A phenylalanine sits on a loop at this binding site, offering a greasy ring in a neighborhood of methionines and positive charges. It belongs to our target, a TfoX N-terminal domain-containing protein from an unclassified Marinomonas, and the sequence here may be just one domain of it.

Target: MKYETALVERIRSLLDSDFEMQEKEMFGGYCFLLNRHMCIGVIGNSLLTRIGPDHYSKSLAQNYVKQFDYAGRPMADVVCVEAELIETNEELESWLEKGLSFVKSLPEKGAPSEKVA

The starting design is a helical minibinder of 94 residues: SERERERKIRRLGERMLRELKEIIAKAKTKEEFERAMIRFKRRQLRRAEREGVEIMDVLDEFAYLTMQEEEEQGEDGEDEYDAAQMFLGMKFAQ

Predicted starting complex, target first:
Amino acid sequence: MKYETALVERIRSLLDSDFEMQEKEMFGGYCFLLNRHMCIGVIGNSLLTRIGPDHYSKSLAQNYVKQFDYAGRPMADVVCVEAELIETNEELESWLEKGLSFVKSLPEKGAPSEKVA
Amino acid sequence: SERERERKIRRLGERMLRELKEIIAKAKTKEEFERAMIRFKRRQLRRAEREGVEIMDVLDEFAYLTMQEEEEQGEDGEDEYDAAQMFLGMKFAQ
Repeated sequence: MKYETALVERIRSLLDSDFEMQEKEMFGGYCFLLNRHMCIGVIGNSLLTRIGPDHYSKSLAQNYVKQFDYAGRPMADVVCVEAELIETNEELESWLEKGLSFVKSLPEKGAPSEKVA
Repeated sequence: SERERERKIRRLGERMLRELKEIIAKAKTKEEFERAMIRFKRRQLRRAEREGVEIMDVLDEFAYLTMQEEEEQGEDGEDEYDAAQMFLGMKFAQ
């Protein structure tokens, strides 16, 4: 199972602003990137969010929120949320904003854009 | 220094992409692919730990490199990166 396109379209519509987001299919999932950082992902009908350390433990306390494993270990500051349990666009926007806010707080990667120019 | 850290991340991301392509090219069965992917993910994690960088930073770089290759190849829908993405979904969907 790759990802539900309906969820991707729903996310894209909520991110329809002046943000310069990149999108990429990866490993059977779908990823939204900001400034070369993955911030939002979709696998199956699950939303993945880089939520950051400030919200991580509190978010995991909710029974519909799970950690995201890489190589059998939880990936720090990333959570999975089943989209069926996100009932409103306001809830979905709240998850997206946490991911965007965290990624915006990360250091910019080096200066690769000068090579492109 | 930060510049050295970024060079490590780039090198690891490039290596990750190269190794993934090799796995896709060599795997003959779904079982072989799945086992190779398990080892591959562990290998990337261990390398990141040895180099003192976060695995998420390596994954970010890997994603960027794949998108960069897609842009450089232009309009063809059959570039090497697109094939790898479709391969993961298509080759073992049967």

Every structure and binding outcome below is a computer prediction, not a measurement.

That phenylalanine is the target's F27. The binder meets it with its second and third helices, and the third also runs past the target's M26, H37, M38 and R50. A script picks the edits, always in the binder, and each mutant is built from and compared with the working design, the best one so far.

## Mutant 1: E6→N, F62→D, M67→K

Binder E6 grazes the target's G110, F62 rests against its M26 and F27, and M67 lies over its Q22, K24 and L33. Introducing these edits sharply lowers predicted affinity, leaving no reliable pose. An aspartate facing greasy side chains is a plausible culprit, as is a lysine beside the target's K24, but their effects can't be separated.

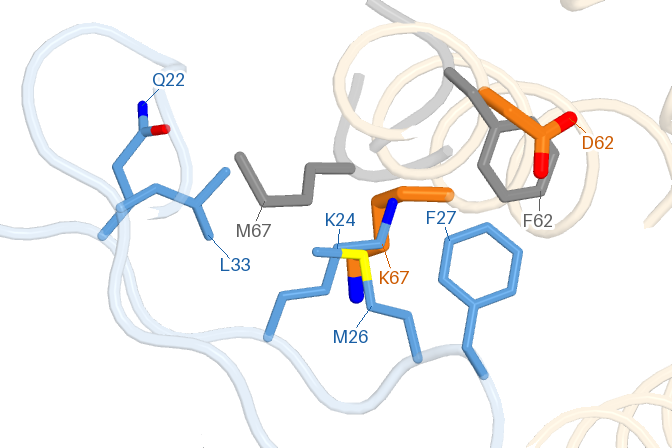
M67→K and F62→D, with old side chains in gray, new ones in orange and the target's Q22, K24, M26, F27 and L33 in blue. Only one of the repeated predictions is pictured each time, with dashes for its possible hydrogen bonds; only those that persist from model to model count as bonds in the text.

## Mutant 2: L45→S

On the second helix, L45 leans on the target's Y70, A71 and R73. The predicted effect of serine on binding is about nil. It only brushes A71 and R73, so the leucine's packing seems to contribute little.

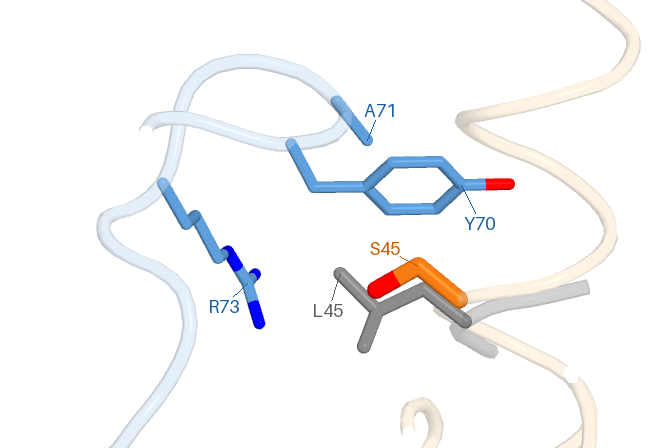
L45→S beside the target's Y70, A71 and R73.

## Mutant 3: E6→R

This edit reverses the charge of E6, the glutamate grazing the target's G110. Modelled affinity holds steady. The arginine finds no lasting partner, as might be expected so far out on the rim.

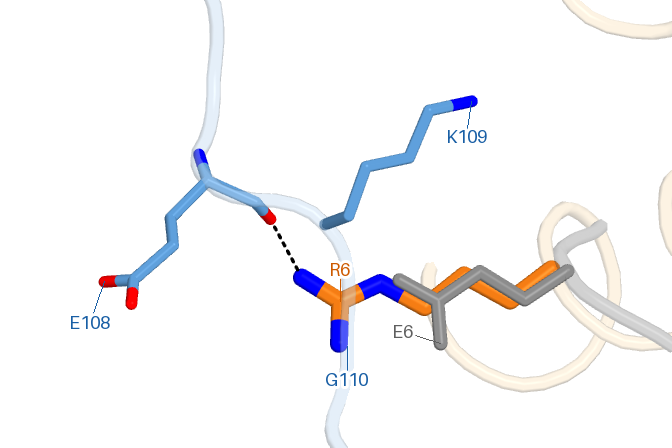
E6→R near the target's E108, K109 and G110.

## Mutant 4: E6→K, M56→F, L88→D

Binder M56 nestles against the target's M38, R50 and M75, while E6 is peripheral and L88 has no stable contact. Introducing the trio leaves predicted affinity about where it was.

F56 keeps the methionine's partners and adds the target's V78, D88 skims its F27 and G28, and K6 stays clear. The pose shifts, and binder D60 gains a salt bridge to the target's K109. There appears to be room for a ring at 56, but these extra contacts bring no net gain.

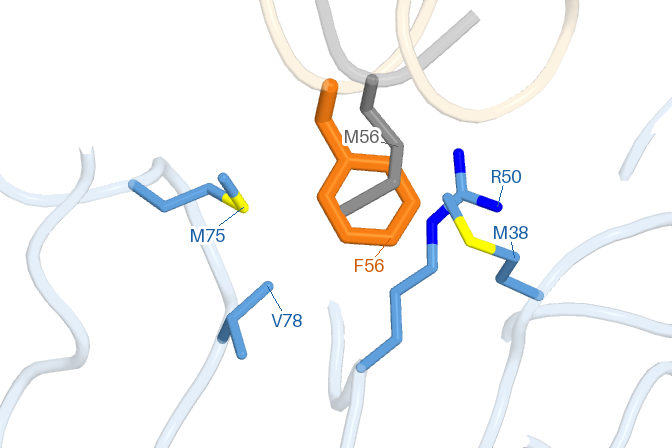
M56→F among the target's M38, R50, M75 and V78.

## Mutant 5: L20→F, E61→R, F62→L

Binder L20 makes no steady contact, E61 forms a salt bridge with the target's K109, and F62 covers its M26 and F27. The computed effect on binding is unfavorable, and no trustworthy pose emerges. Reversing a paired charge or shrinking the ring could each hurt, and the bulkier F20 might disturb the binder's fold.

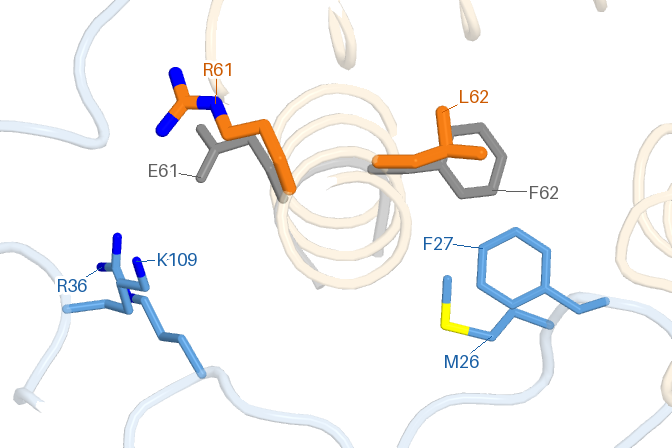
F62→L and E61→R with the target's M26, F27, R36 and K109.

## Mutant 6: D60→E

Binder D60 hydrogen-bonds to the target's H37 and the backbone of its M38, and forms a salt bridge with its R50. For the glutamate variant, predicted affinity improves, making it the working design.

E60 keeps those interactions and also forms a salt bridge with the target's K109. The extra methylene probably lets the carboxylate reach both positive residues. The gain comes even though binder E61 loses its own bridge to K109 and binder M67 slips off the target's L33.

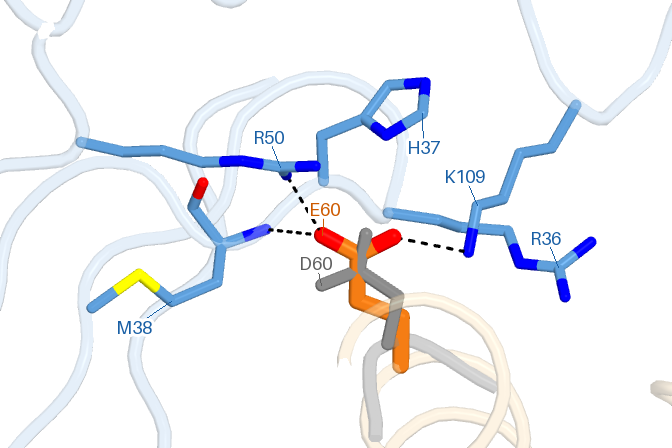
D60→E amid the target's R36, H37, M38, R50 and K109.

## Mutant 7: M67→E

M67 now lies against the target's Q22 and K24. Introducing glutamate leaves expected affinity essentially unchanged. E67 only brushes K24, and the pose shifts, bringing binder M56 onto the target's F27 and binder A63 onto K24. Those contacts may offset the lost packing.

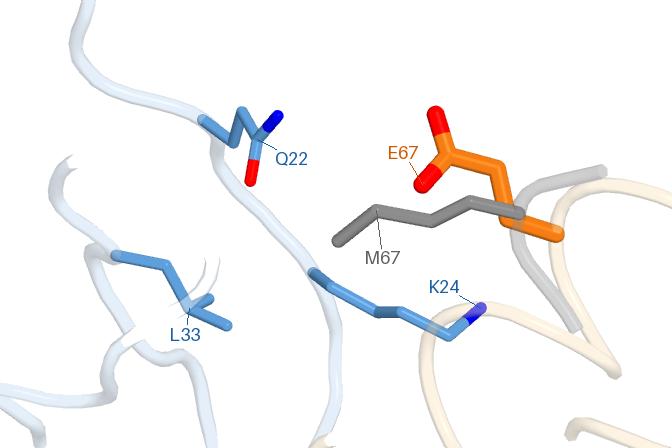
M67→E next to the target's Q22, K24 and L33.

## Mutant 8: Y81→F

Y81, on the fourth helix, started out touching the target's K24 and E25 but has no steady contact in the working design. Removing its hydroxyl has a negligible predicted effect. The phenylalanine is equally unengaged.

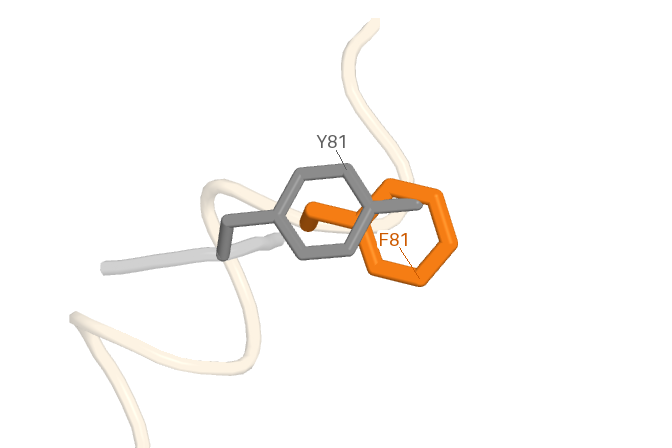
Y81→F, with the old binder overlaid on the new pose and no target residue close enough to draw.

## Mutant 9: E6→Q

By now E6 has no regular contact with the target. For the glutamine variant, computed affinity stays level. Q6 makes none either, so the charge here seems unimportant.

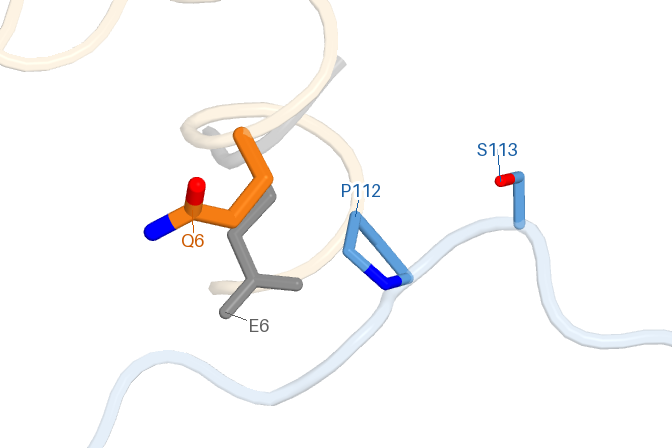
E6→Q with the target's P112 and S113.

## Mutant 10: R10→Y, E60→D, Q94→K

Binder R10 skims the target's S113 and E114, E60 bridges its R50 and K109, and Q94 is free. Introducing these edits lowers predicted affinity.

Neither Y10 nor K94 holds on to the target. D60 keeps its bonds to H37, M38 and R50, but makes a backbone hydrogen bond to K109 in place of the salt bridge. This mirrors mutant 6, so the shorter acid is the likeliest cause, though the other edits may contribute.

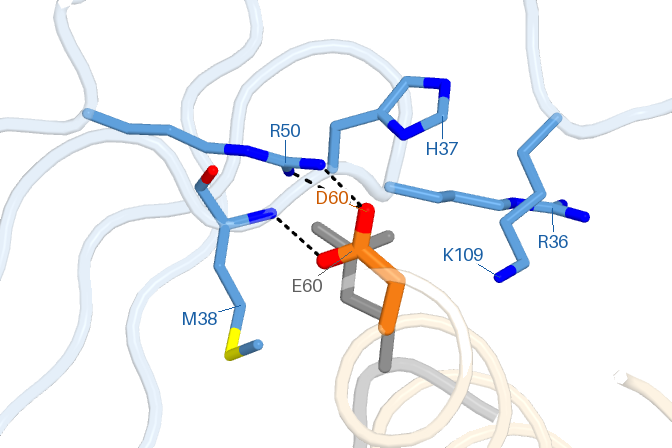
E60→D with the target's R36, H37, M38, R50 and K109.

## Mutant 11: E49→D, Y81→E, F87→E

Binder E49 forms a salt bridge with the target's R73, while Y81 and F87 have no steady partners. The modelled effect on binding is favorable, and all three edits enter the working design.

D49 keeps the bridge, E81 stays unengaged, and E87 lands near the target's E25, a like charge. These contacts don't explain the gain, and no single edit can claim it.

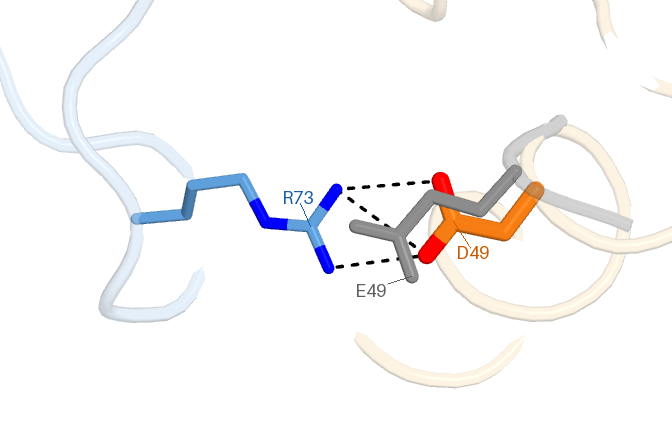
E49→D facing the target's R73.

## Mutant 12: K41→H

Binder K41 rests against the target's Y70. For the histidine variant, predicted affinity rises, and the edit is carried forward.

H41 still packs against Y70, but now hydrogen-bonds to it and touches the target's F27 too. A compact ring with polar nitrogens probably suits the space between these aromatics better than a flexible, charged lysine.

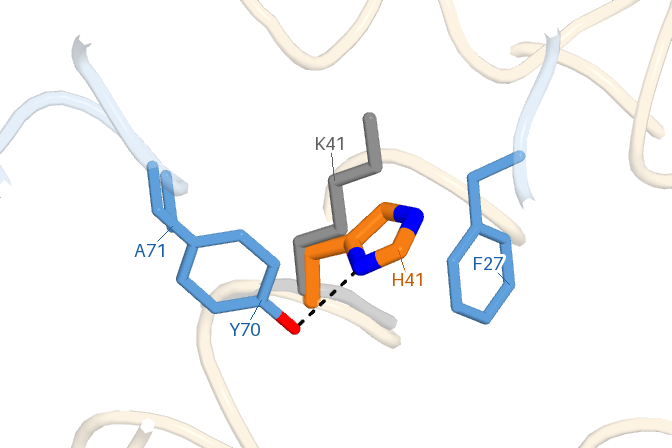
K41→H with the target's F27, Y70 and A71.

## Mutant 13: K91→F

K91, late in the fourth helix, has no stable target contact. Introducing phenylalanine keeps computed affinity about the same. The ring just grazes the target's F27, and binder F92 settles on the target's I43, apparently too little to matter.

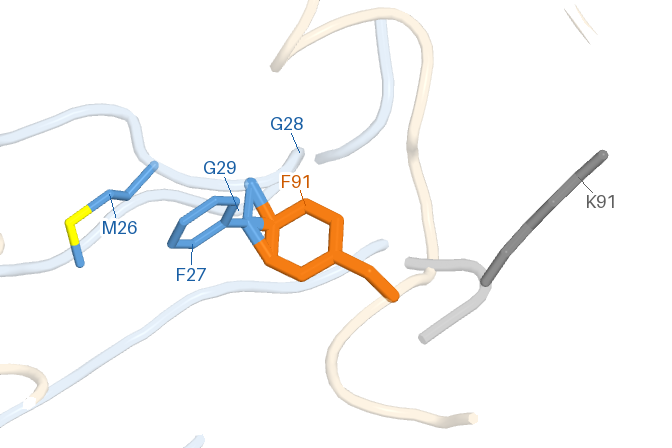
K91→F near the target's M26, F27, G28 and G29.

## Mutant 14: E60→K

Binder E60 is tucked against the target's H37 and M38, pairing with its R50 and K109. The predicted effect of lysine is strongly unfavorable, and no credible pose remains. This lone edit removes the carboxylate and puts a positive charge where two others are waiting, most likely turning attraction into repulsion.

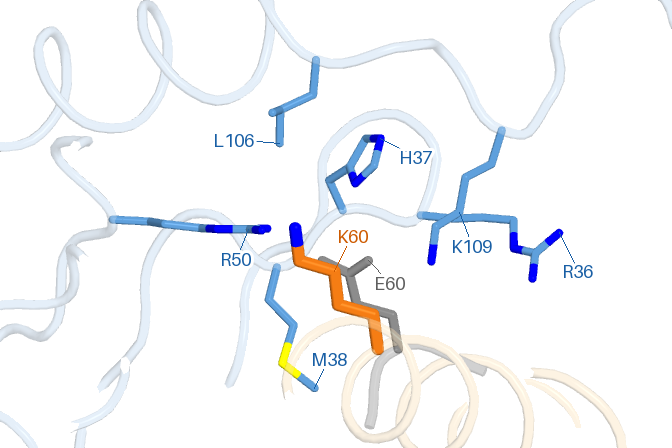
E60→K overlaid on the earlier design's pose, with the target's R36, H37, M38, R50, L106 and K109.

## Mutant 15: E61→R, Q85→D, L88→D

Binder E61 now pairs with the target's R36, Q85 lightly touches its M26 and F27, and L88 is free. For this variant, modelled affinity barely moves.

R61 only skims the target's E114, and neither aspartate engages. The bridge to R36 looks dispensable. Tolerance of R61 also shifts suspicion in mutant 5 toward F62→L or L20→F, although E61 had a different partner then.

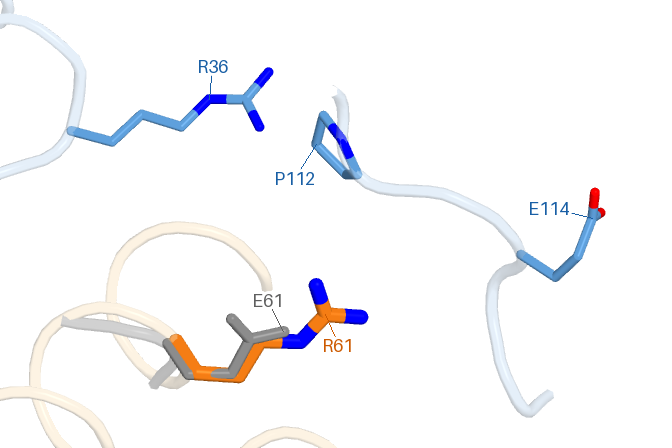
E61→R with the target's R36, P112 and E114.

## Mutant 16: M90→I

M90 is another fourth-helix residue without a steady partner. Introducing isoleucine makes little difference to predicted affinity. It has only a glancing contact with the target's M1, so there is probably little to gain here.

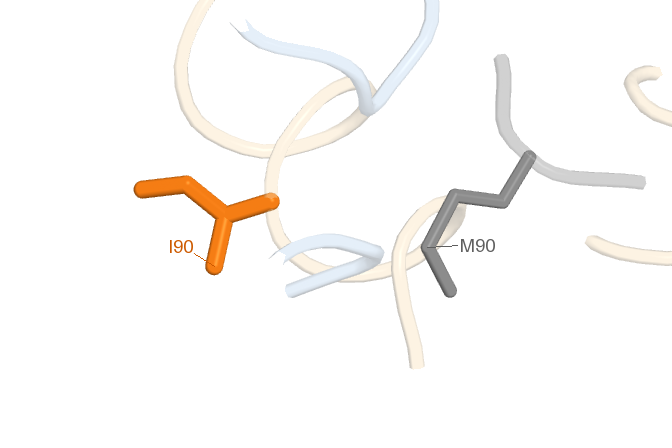
M90→I, with the old binder overlaid on the new pose and no target residue near enough to show.

## Mutant 17: Y64→E

Binder Y64 lies along the target's R36. The expected effect of glutamate on binding is neutral. E64 keeps the packing and adds a salt bridge to R36, but binder E61 loses its own. One acid seems simply to take over from another.

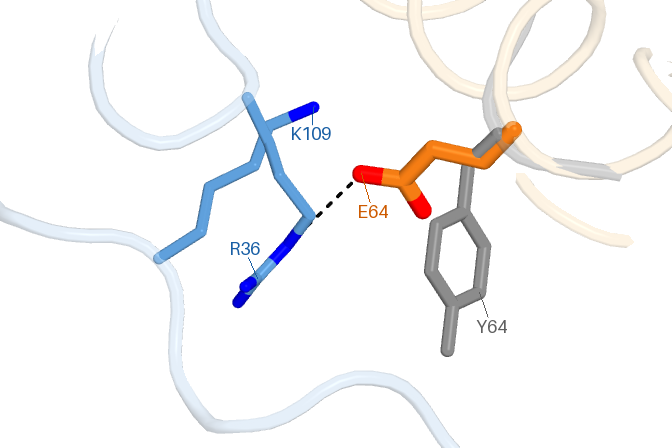
Y64→E beside the target's R36 and K109.

## Mutant 18: E6→Q

This edit returns on the updated working design, where E6 still has no steady contact. Predicted affinity again holds level, and the glutamine stays off the interface.

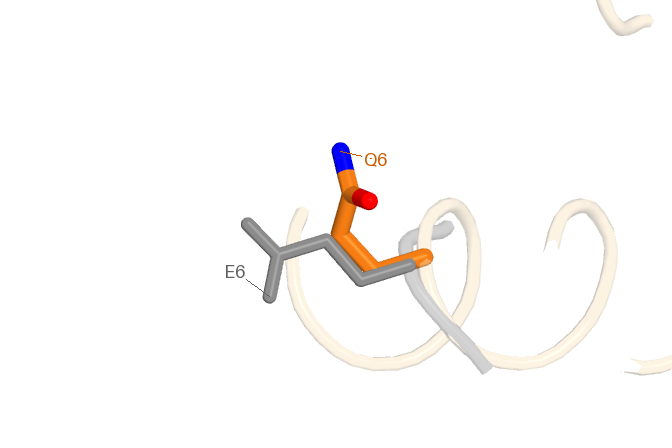
E6→Q, with no target residue within drawing range.

## Mutant 19: E60→M, M86→Y, A93→T

Binder E60 ties together the target's H37, M38, R50 and K109, while M86 brushes its E25 and A93 is free. Introducing these edits lowers computed affinity.

M60 packs against the target's F27, H37 and M38 but makes none of the glutamate's hydrogen bonds or salt bridges. Y86 and T93 have no lasting contacts. The pose shifts, and binder M16, M37 and F40 come off F27 as L59 moves onto it. Losing the carboxylate is the probable cause, in keeping with mutant 14, though it isn't isolated here.

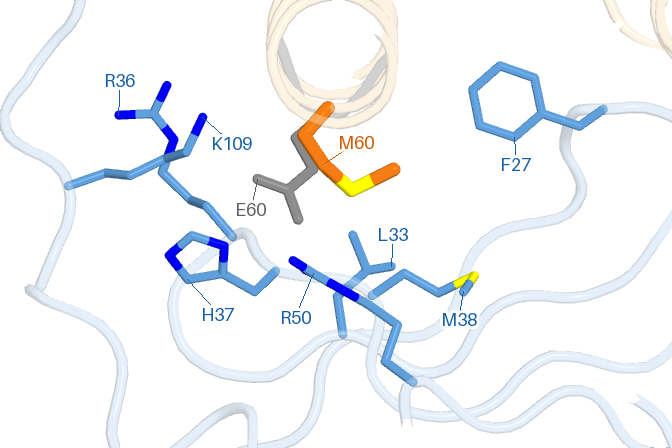
E60→M among the target's F27, H37, M38, R50 and K109.

## What this target wants

The best design overall is mutant 12, which carries K41→H, E49→D, D60→E, Y81→E and F87→E. Its interface is confidently modelled, and it is predicted to bind far better than the starting design.

Final sequence: SERERERKIRRLGERMLRELKEIIAKAKTKEEFERAMIRFHRRQLRRADREGVEIMDVLEEFAYLTMQEEEEQGEDGEDEEDAAQMELGMKFAQ

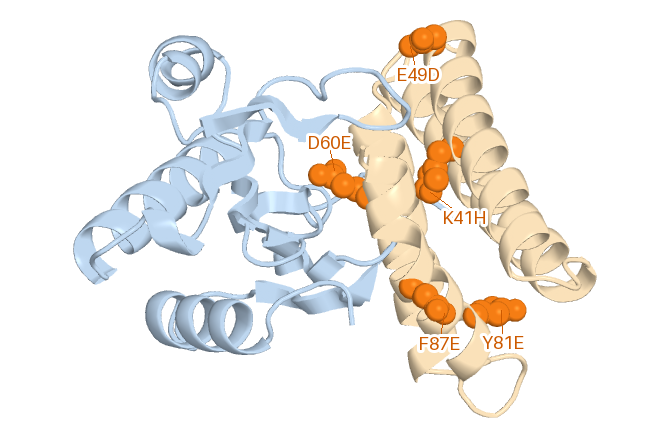
The final complex, with the target in pale blue, the binder in pale orange and side chains that differ from the start as orange spheres.

Above all, the predictions favor glutamate at binder position 60, where it hydrogen-bonds to the target's H37 and M38 backbone and reaches both R50 and K109. Aspartate appears too short to do it all. The methionine mutant fares worse, and lysine far worse.

They also favor histidine at 41, against the target's F27 and Y70. Nonpolar side chains complete that region, with binder M16, M37, F40 and F62 around F27, I55 and L59 on Y70, and M56 on the M38 and M75 patch. Both mutants that replace F62 lose a reliable pose, so keeping it is prudent, though it is never edited alone.

At the rim, the binder's acids meet the target's positive charges: D49 with R73, E61 with R36, and E70 and D82 with K24. D49 is best kept with E81 and E87, since their predicted benefit comes as a set. Positions 6, 45, 64, 67, 90 and 91 each tolerate a change without gain. The things to avoid, by these predictions, are a positive or greasy side chain at 60 and, more tentatively, a smaller or charged one at 62.